# A minibinder against a cyanobacterial VOC family protein

The starting design is an 80-residue minibinder that lays its strands along those of a VOC family protein from Cyanophyceae. The structures described here, and every gain, loss or lack of change, are computed estimates rather than measurements.

Target sequence: MAIAAEPFATVIAFYQRFLDQAPNPLTPDRYGEFQLGPMRLGIFRPQPTHASEFSAASSGPLSLCLEVPNLEAAIAQVQAAGGACLPDDIILTSHGREVYAYDPVGNRLILHEGFLS

Starting binder sequence: SIRLRFANGVTVDLNELAREARERFGDNFEIVLFPASEDGSNPGLFLAVKKKGEPPQLFAKRVSSKEEFLDAVEEFLKRS

Predicted structure:
């Protein structure tokens, strides 16, 4: 029987695969960082006794929007990395197409494909 | 390229935002973005600022615009 996946390790694996980048630094089961262009992406392990409190964080006004060369390929990459993304949810924008995607614990990302790509 | 989508619908390139922050406040810091975790019912990012070579401090700000983002960076830098 497989041991149930730990949420921290699952989220780290998603971003490691999706960003094609090992986390650095990484403190197992606690905290990892990825390079995100000129900034960093930080992943915390939620404390077990505070999991419900952590989920009560209000929706942030900020979403990452990742420009991808091929939207369908990016959808497949999200799915292969353990996230969620549905091709039926693709919408047109003024500059291309986009779709919401979600990491394994439900954090939202935006995948965008520009017309000139 | 990586962009941020703010609640007011504006999308800003991450390199441009970092350049503006660097021009206003120098470059002896890093901006760290944290996903709001759990179940997607509260999508979005939180931000913190850390000085280079130091661990991040737990300090989360929600921002609705580019200028609120830059104001939050300034506020954090003044606290340290």
């Amino acid at each position: 029987m497989a041991i149930a996946a730990e949420p921290f390790a699952t989220v780290i694996a998603f971003y490691q695969r999706f960003l094609d980048q090992a986390p650095n630094p990484l403190t197992p089961d606690r905290y990892g960082e990825f390079q995100l262009g000129p900034m960093r992406l930080g992943i915390f392990r939620p404390q077990p006794t505070h999991a419900s409190e952590f989920s009560a964080a209000s929706s942030g006004p900020l979403s990452l929007c990742l420009e991808v060369p091929n939207l369908e390929a990016a959808i497949a990459q999200v799915q292969a990395a353990g996230g969620a993304c549905l091709p039926d949810d693709i919408i047109l924008t003024s500059h291309g197409r986009e779709v919401y995607a979600y990491d394994p614990v439900g954090n939202r990302l935006i995948l965008h494909e520009g017309f000139l790509s | 390229s990586i962009r941020l989508r703010f609640a007011n619908g504006v999308t800003v390139d991450l390199n441009e935002l970092a350049r503006e922050a660097r021009e206003r406040f120098g470059d002896n810091f890093e901006i760290v973005l944290f996903p709001a975790s759990e179940d997607g019912s509260n999508p979005g990012l939180f931000l913190a600022v850390k000085k280079k070579g130091e661990p991040p401090q737990l300090f989360a700000k929600r921002v609705s615009s580019k200028e609120e983002f830059l104001d939050a960076v300034e506020e954090f830098l003044k606290r340290s």

The binder's strand 1 pairs through its backbone with the target's Ser63, Cys65 and Glu67, while strand 3 pairs with the target's Arg40 and Gly42. Helix 1 rests against the target loop carrying Pro38. Each mutant carries two substitutions in the binder and is compared with the best design so far, initially the starting design.

## The paired strands

The first mutant changes leucine 4 to glutamate and proline 43 to aspartate, and the predicted effect is strongly negative. No reliable pose emerges. Binder Leu4 normally lies against target Leu62 and Leu64, whereas Pro43 only grazes the target, so a charge among those leucines is the likelier problem.

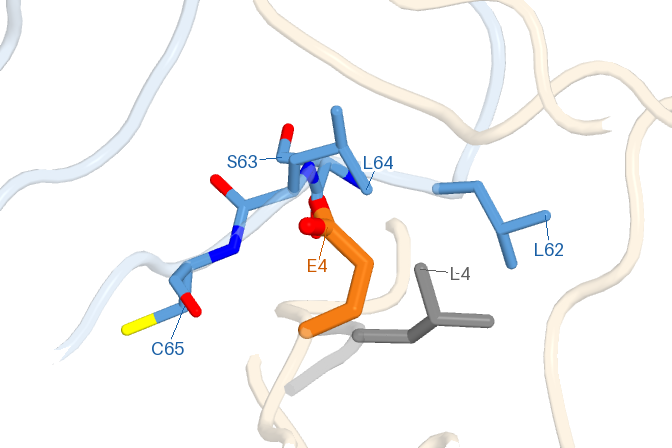
Leucine 4 to glutamate, overlaid on the earlier pose near target Leu62 and Leu64, with the old side chain gray, the new one orange and target residues blue. The close-ups each come from a single predicted structure, whose polar contacts are dashed; only those that persist from model to model count as bonds in the text.

Alanine 36 to glutamine with leucine 45 to valine has a neutral predicted effect. Binder position 36 still just reaches target Asn107. The shorter valine keeps the nonpolar contact with target Leu62 and Leu64, although the backbone hydrogen bond to Leu62 disappears.

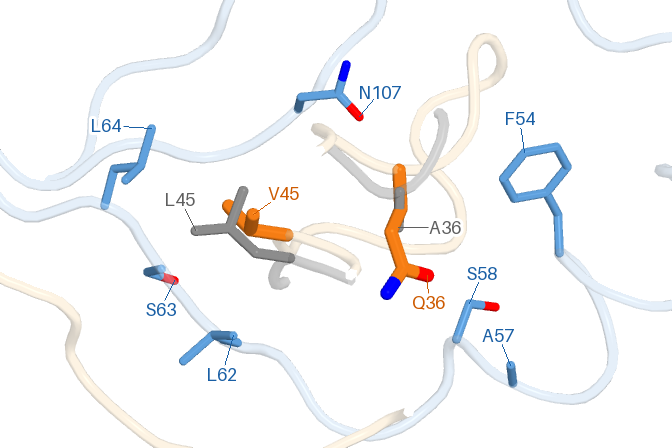
Leucine 45 to valine and alanine 36 to glutamine, with target Leu62, Leu64 and Asn107.

Changing arginine 3 to histidine and arginine 5 to histidine is also predicted to be neutral. The salt bridges to target Glu67 and Glu98 go, but the backbone bonds to target Cys65 and Ser63 remain. Strand pairing seems to matter more here than charge.

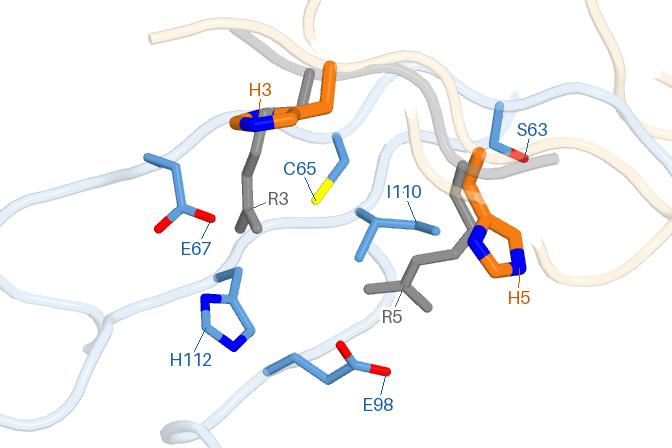
Arginines 3 and 5 to histidine, with target Ser63, Cys65, Glu67 and Glu98.

For isoleucine 31 to glutamine with leucine 33 to aspartate, the prediction is strongly negative. The complex cannot be modelled with confidence. Both original side chains touch target Met39 while their backbones pair with the target strand, and polar replacements probably suit that greasy site poorly.

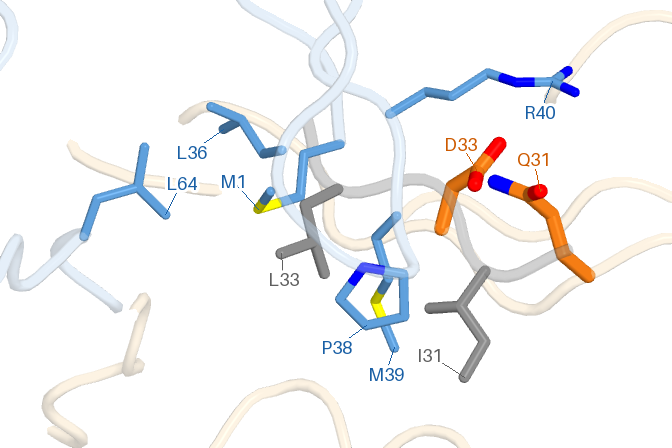
Leucine 33 to aspartate and isoleucine 31 to glutamine, with target Met39, Arg40 and Leu64.

## Strand 3 and its surroundings

Proline 35 to alanine with aspartate 39 to proline has a positive predicted effect. Binder Pro35 leans on target Leu41, Ile43 and Asn107 but lacks a backbone NH. Alanine supplies one and forms backbone hydrogen bonds with target Gly42 and Phe44, extending the pairing. The new Pro39 meets target Val105, where aspartate had no lasting partner, and binder Ala36 gains contacts with target Phe44, Pro46 and Asn107. Either substitution may contribute, and both are carried forward in the new best design so far.

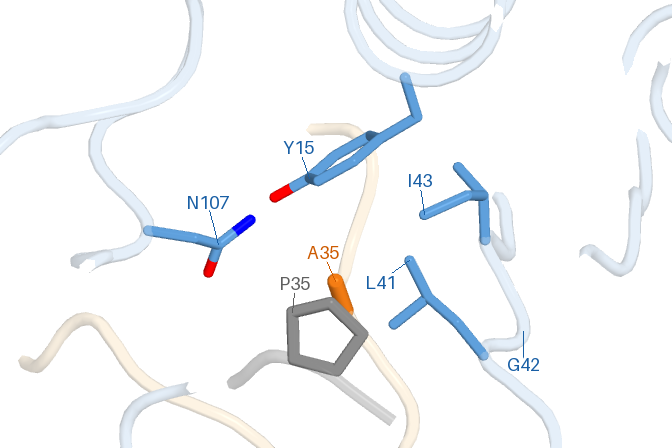
Proline 35 to alanine, with target Leu41, Gly42, Ile43 and Asn107.

Arginine 5 to proline together with isoleucine 31 to alanine gives a strongly negative prediction. No dependable pose is found. Proline removes the NH available for pairing with target Ser63, and alanine offers target Met39 much less surface, so either could be responsible.

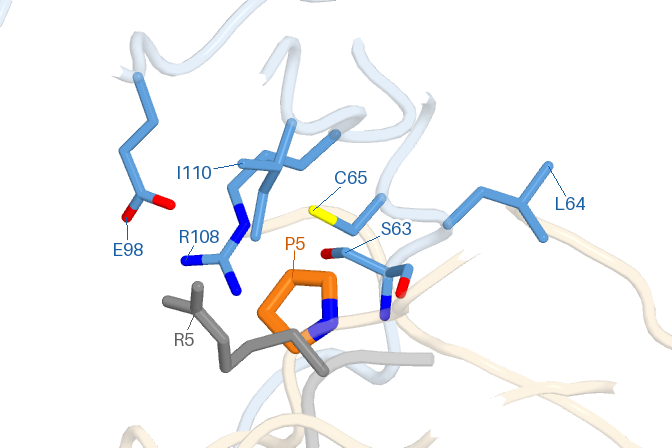
Arginine 5 to proline, overlaid on the earlier pose near target Ser63, Glu98 and Ile110.

With leucine 14 to phenylalanine and isoleucine 31 to glutamine, the predicted effect is strongly negative. Binder Gln31 loses target Met39 and the backbone bond to Arg40. Binder Phe14 keeps target Pro38 and Met39 but loses Leu36, and strand 1 sheds nonpolar contacts. Every mutant replacing Ile31 fares badly, which implicates that position without isolating it.

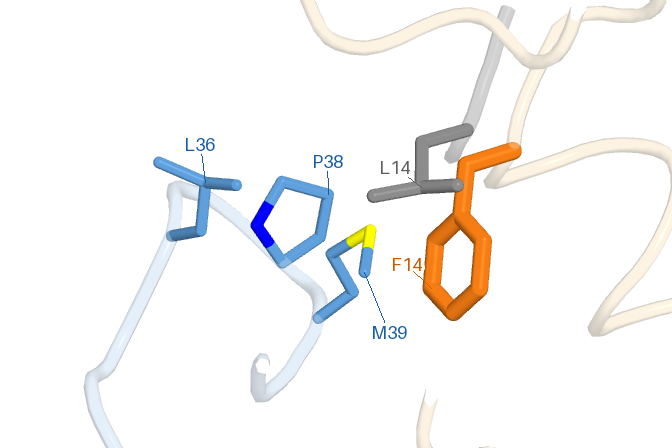
Leucine 14 to phenylalanine, with target Leu36, Pro38 and Met39.

Alanine 7 to phenylalanine with serine 37 to tyrosine comes out negative in the prediction. Binder Phe7 finds no partner beyond target Gly60. Binder Tyr37 adds contacts with target Pro7, Phe44 and Arg45, but the serine's side-chain bond to the Phe44 backbone goes, as do neighbouring contacts with target Pro46 and Val105. Added bulk brings no net benefit here.

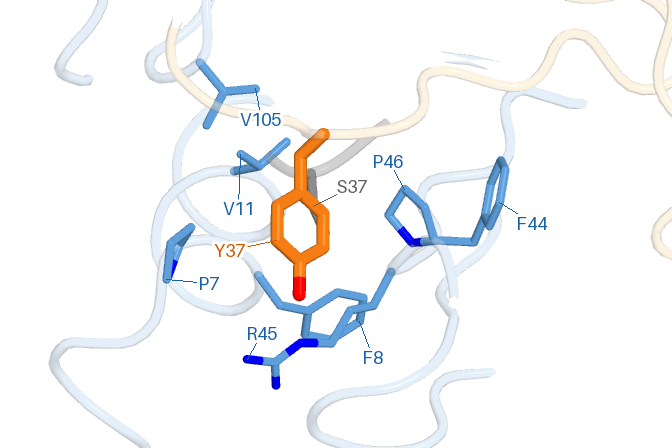
Serine 37 to tyrosine, with target Pro7, Phe8, Val11, Phe44 and Arg45.

The predicted effect of valine 32 to leucine plus leucine 33 to tyrosine is negative. Binder Leu32 touches target Arg40 as valine does. The tyrosine reaches past target Met39 to Leu41, Leu62 and Leu64 and hydrogen-bonds to the Leu62 backbone. However, binder Leu45 loses its own bond there and helix 1 loses contacts, suggesting that the ring crowds its neighbours.

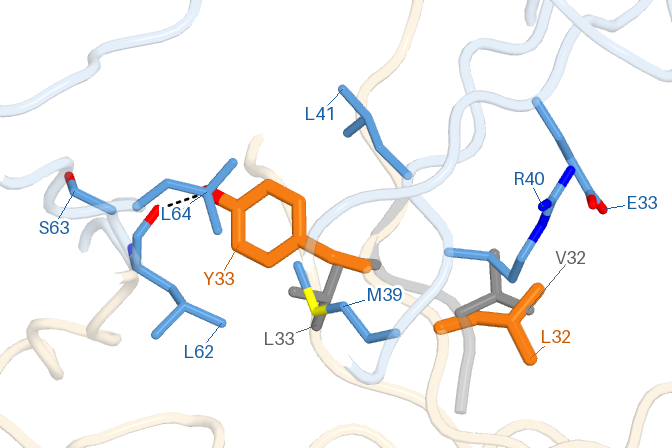
Leucine 33 to tyrosine and valine 32 to leucine, with target Met39, Arg40, Leu62 and Leu64.

## Charged flanks and hydrophobic contacts

Arginine 3 to lysine with phenylalanine 59 to glutamine is neutral in the prediction. Lysine preserves the salt bridge to target Glu67 and the backbone bond to Cys65. Binder position 59 only brushes the target helix around Glu53, with either side chain.

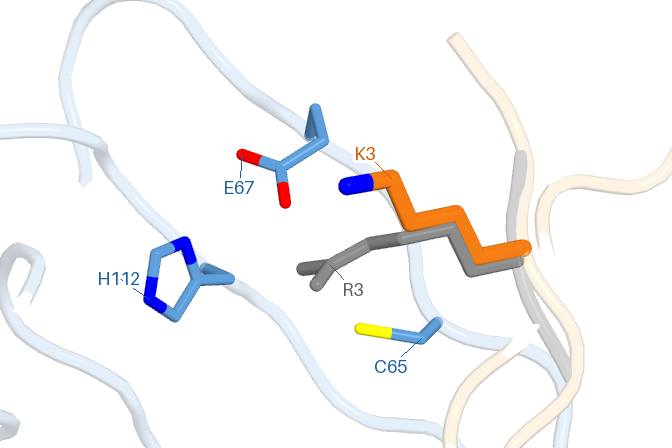
Arginine 3 to lysine, with target Cys65, Glu67 and His112.

The mutant with serine 37 to glutamine and lysine 50 to arginine has a neutral predicted effect. Glutamine hydrogen-bonds to the backbone of target Phe8 and Phe44, while nearby binder residues lose target Pro46. Arginine, like lysine, pairs with target Glu33 and sits near the similarly charged Arg40.

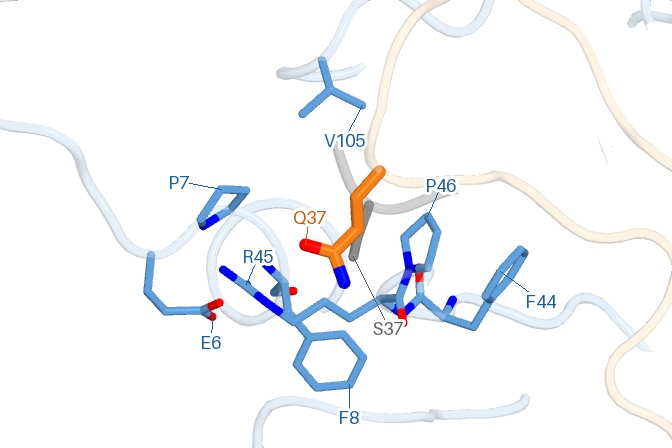
Serine 37 to glutamine, with target Phe8, Phe44 and Arg45.

Leucine 14 to glutamine with alanine 36 to glutamine is predicted to make no appreciable difference. Binder Gln14 stays against target Pro38 and Met39 and trades nonpolar contact with Leu36 for a hydrogen bond to its backbone. Binder Gln36 retains the alanine's partners. Binder Leu4 shifts from target Leu62 and Leu64 to Met39 at no apparent cost.

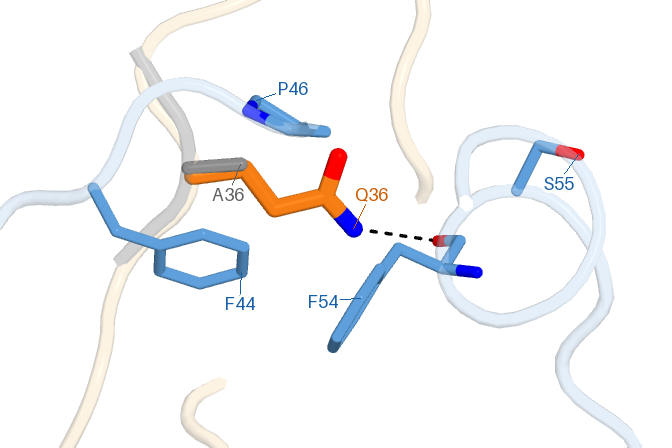
Alanine 36 to glutamine, with target Phe44, Pro46 and Phe54.

When leucine 33 to tyrosine is combined with phenylalanine 46 to tyrosine, the predicted effect is negative. Binder position 46 keeps its contact with target Phe54. Binder Tyr33 retains the strand pairing and reaches target Leu64, but binder Leu45 loses side-chain contact with target Leu62. Both Tyr33 mutants disturb Leu45, which supports crowding as the explanation.

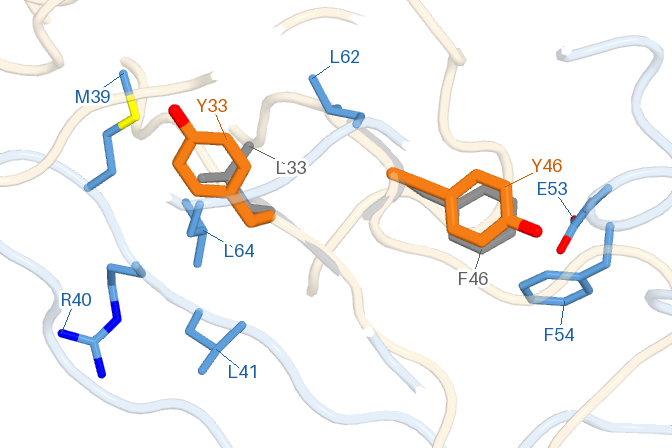
Leucine 33 to tyrosine and phenylalanine 46 to tyrosine, with target Met39, Phe54, Leu62 and Leu64.

Serine 37 to tyrosine with lysine 50 to methionine yields a neutral prediction. The tyrosine spreads across target Phe8, Arg30, Ile43 and Phe44 and bonds to the Asp29 backbone. Methionine gives up both the salt bridge to target Glu33 and the like-charge proximity to Arg40. Tyr37 can therefore be accommodated, and its earlier negative result may owe something to binder Phe7.

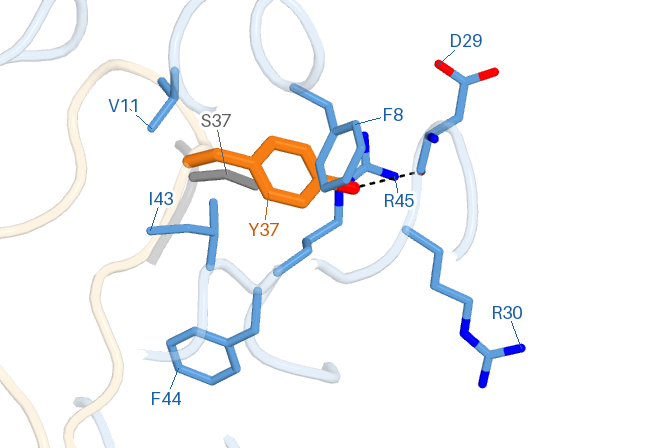
Serine 37 to tyrosine, with target Phe8, Asp29, Arg30, Ile43 and Phe44.

## Helix 1 and the interface rim

Leucine 17 to asparagine with leucine 45 to valine has a strongly negative predicted effect. Binder Asn17 leaves target Met39, binder Phe69 loses it too, and binder Leu14 loses target Leu36 and Pro38. Binder Val45 retains only side-chain contact with target Leu62. Since valine was tolerated in the starting design, a polar residue disrupting the cluster around Met39 is the likelier cause.

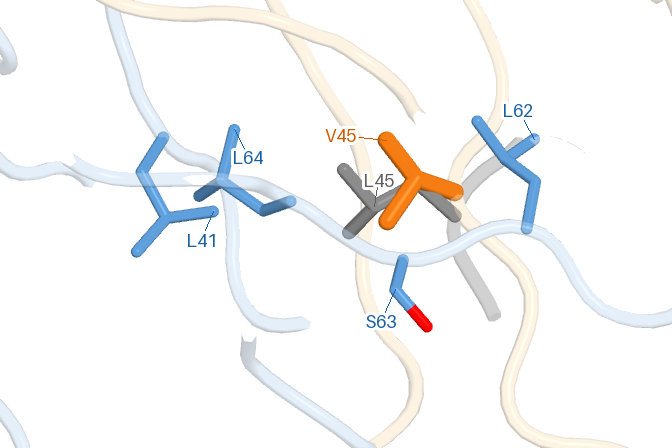
Leucine 45 to valine, with target Leu41, Leu62, Ser63 and Leu64.

The prediction for arginine 5 to lysine and phenylalanine 34 to tyrosine is neutral. Lysine drops the salt bridge to target Glu98 but keeps the Ser63 backbone bond and the Ile110 contact. Tyrosine meets target Tyr31, Gly42 and Phe44 just as phenylalanine does.

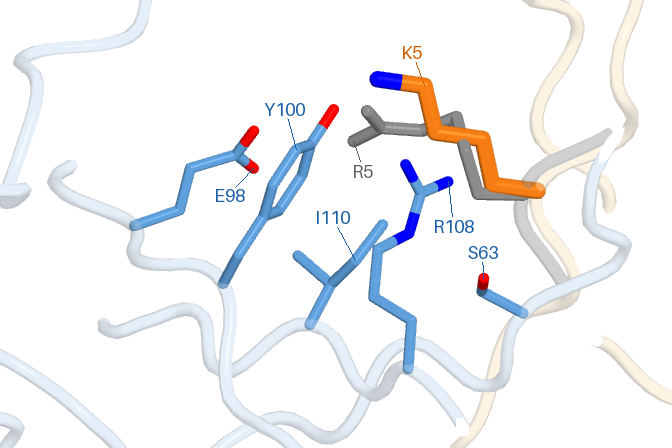
Arginine 5 to lysine, with target Ser63, Glu98 and Ile110.

Proline 43 to glutamate plus leucine 58 to isoleucine leaves the prediction essentially unchanged. Binder position 43 still only skims the target, and isoleucine adds target Phe54 to an existing contact with His50. Tolerance of an acid at 43 further implicates binder Glu4 in the first mutant.

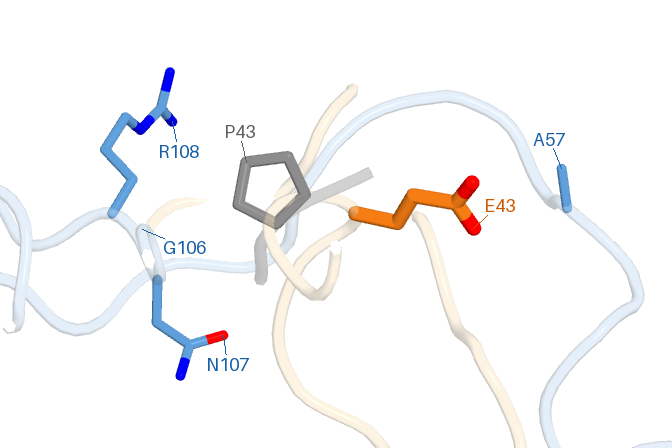
Proline 43 to glutamate, with target Ala57, Gly106 and Asn107.

Serine 1 to aspartate with leucine 58 to phenylalanine has a neutral predicted effect. Aspartate keeps the backbone bond to target Glu67 despite their matching charges. Phenylalanine extends from target His50 to Glu53 and Phe54 without evident benefit.

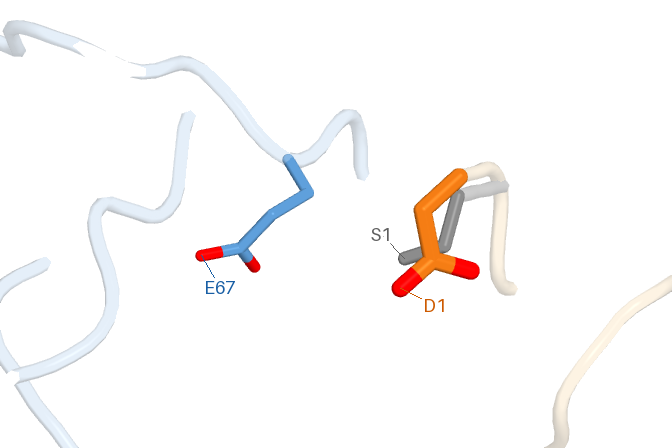
Serine 1 to aspartate, with target Glu67.

For phenylalanine 34 to leucine with serine 41 to proline, the predicted effect is positive. Leucine touches the same target residues, Tyr31, Gly42 and Phe44. Proline gives up the serine's faint contact with target Ser55, and binder Gly44 gains a backbone hydrogen bond to target Asn107. Proline may steady the loop, but the contacts do not clearly explain the gain. Both substitutions are kept.

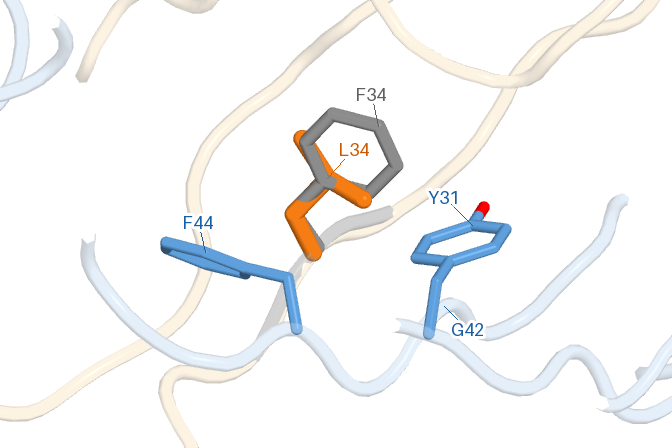
Phenylalanine 34 to leucine, with target Tyr31, Gly42 and Phe44.

## The resulting interface

This last mutant is the best design overall. It carries phenylalanine 34 to leucine, proline 35 to alanine, aspartate 39 to proline and serine 41 to proline. Its interface is modelled with confidence, and the predicted effect relative to the start is strongly positive.

Final binder sequence: SIRLRFANGVTVDLNELAREARERFGDNFEIVLLAASEPGPNPGLFLAVKKKGEPPQLFAKRVSSKEEFLDAVEEFLKRS

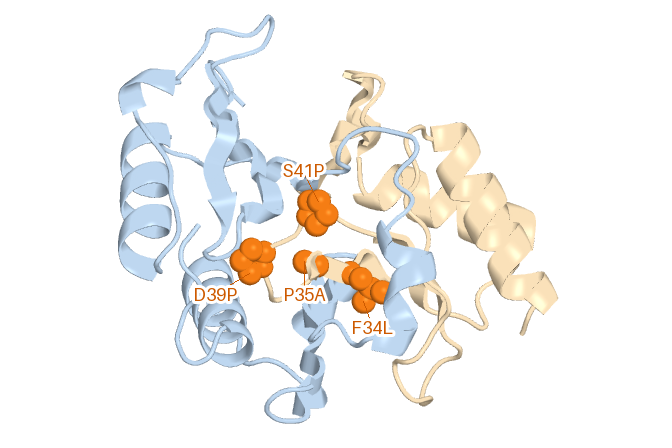
The final complex, with the target pale blue, the binder pale orange and the side chains that differ from the start as orange spheres.

## What the target wants from a binder

The predictions favor continuous backbone pairing along both target strands, from Ser63 to Glu67 and from Arg40 to Phe44. Proline is best avoided at binder positions 5 and 35, where a backbone NH can pair with the target.

They also favor aliphatic side chains at binder positions 4, 17, 31 and 33, facing target Met39, Leu62 and Leu64. Mutants with polar or charged residues there, or alanine at 31, fare very poorly, and tyrosine appears too large at 33. Leucine at binder position 34 and prolines at 39 and 41 belong to the favored combinations, although their separate contributions are unknown.

The salt bridges from binder positions 3, 5 and 50 appear dispensable, and positions 1, 36, 43, 58 and 59 accept varied side chains. Extra bulk at the rim brings no predicted gain, so the priority is to preserve the strand pairing and the nonpolar cluster around target Met39.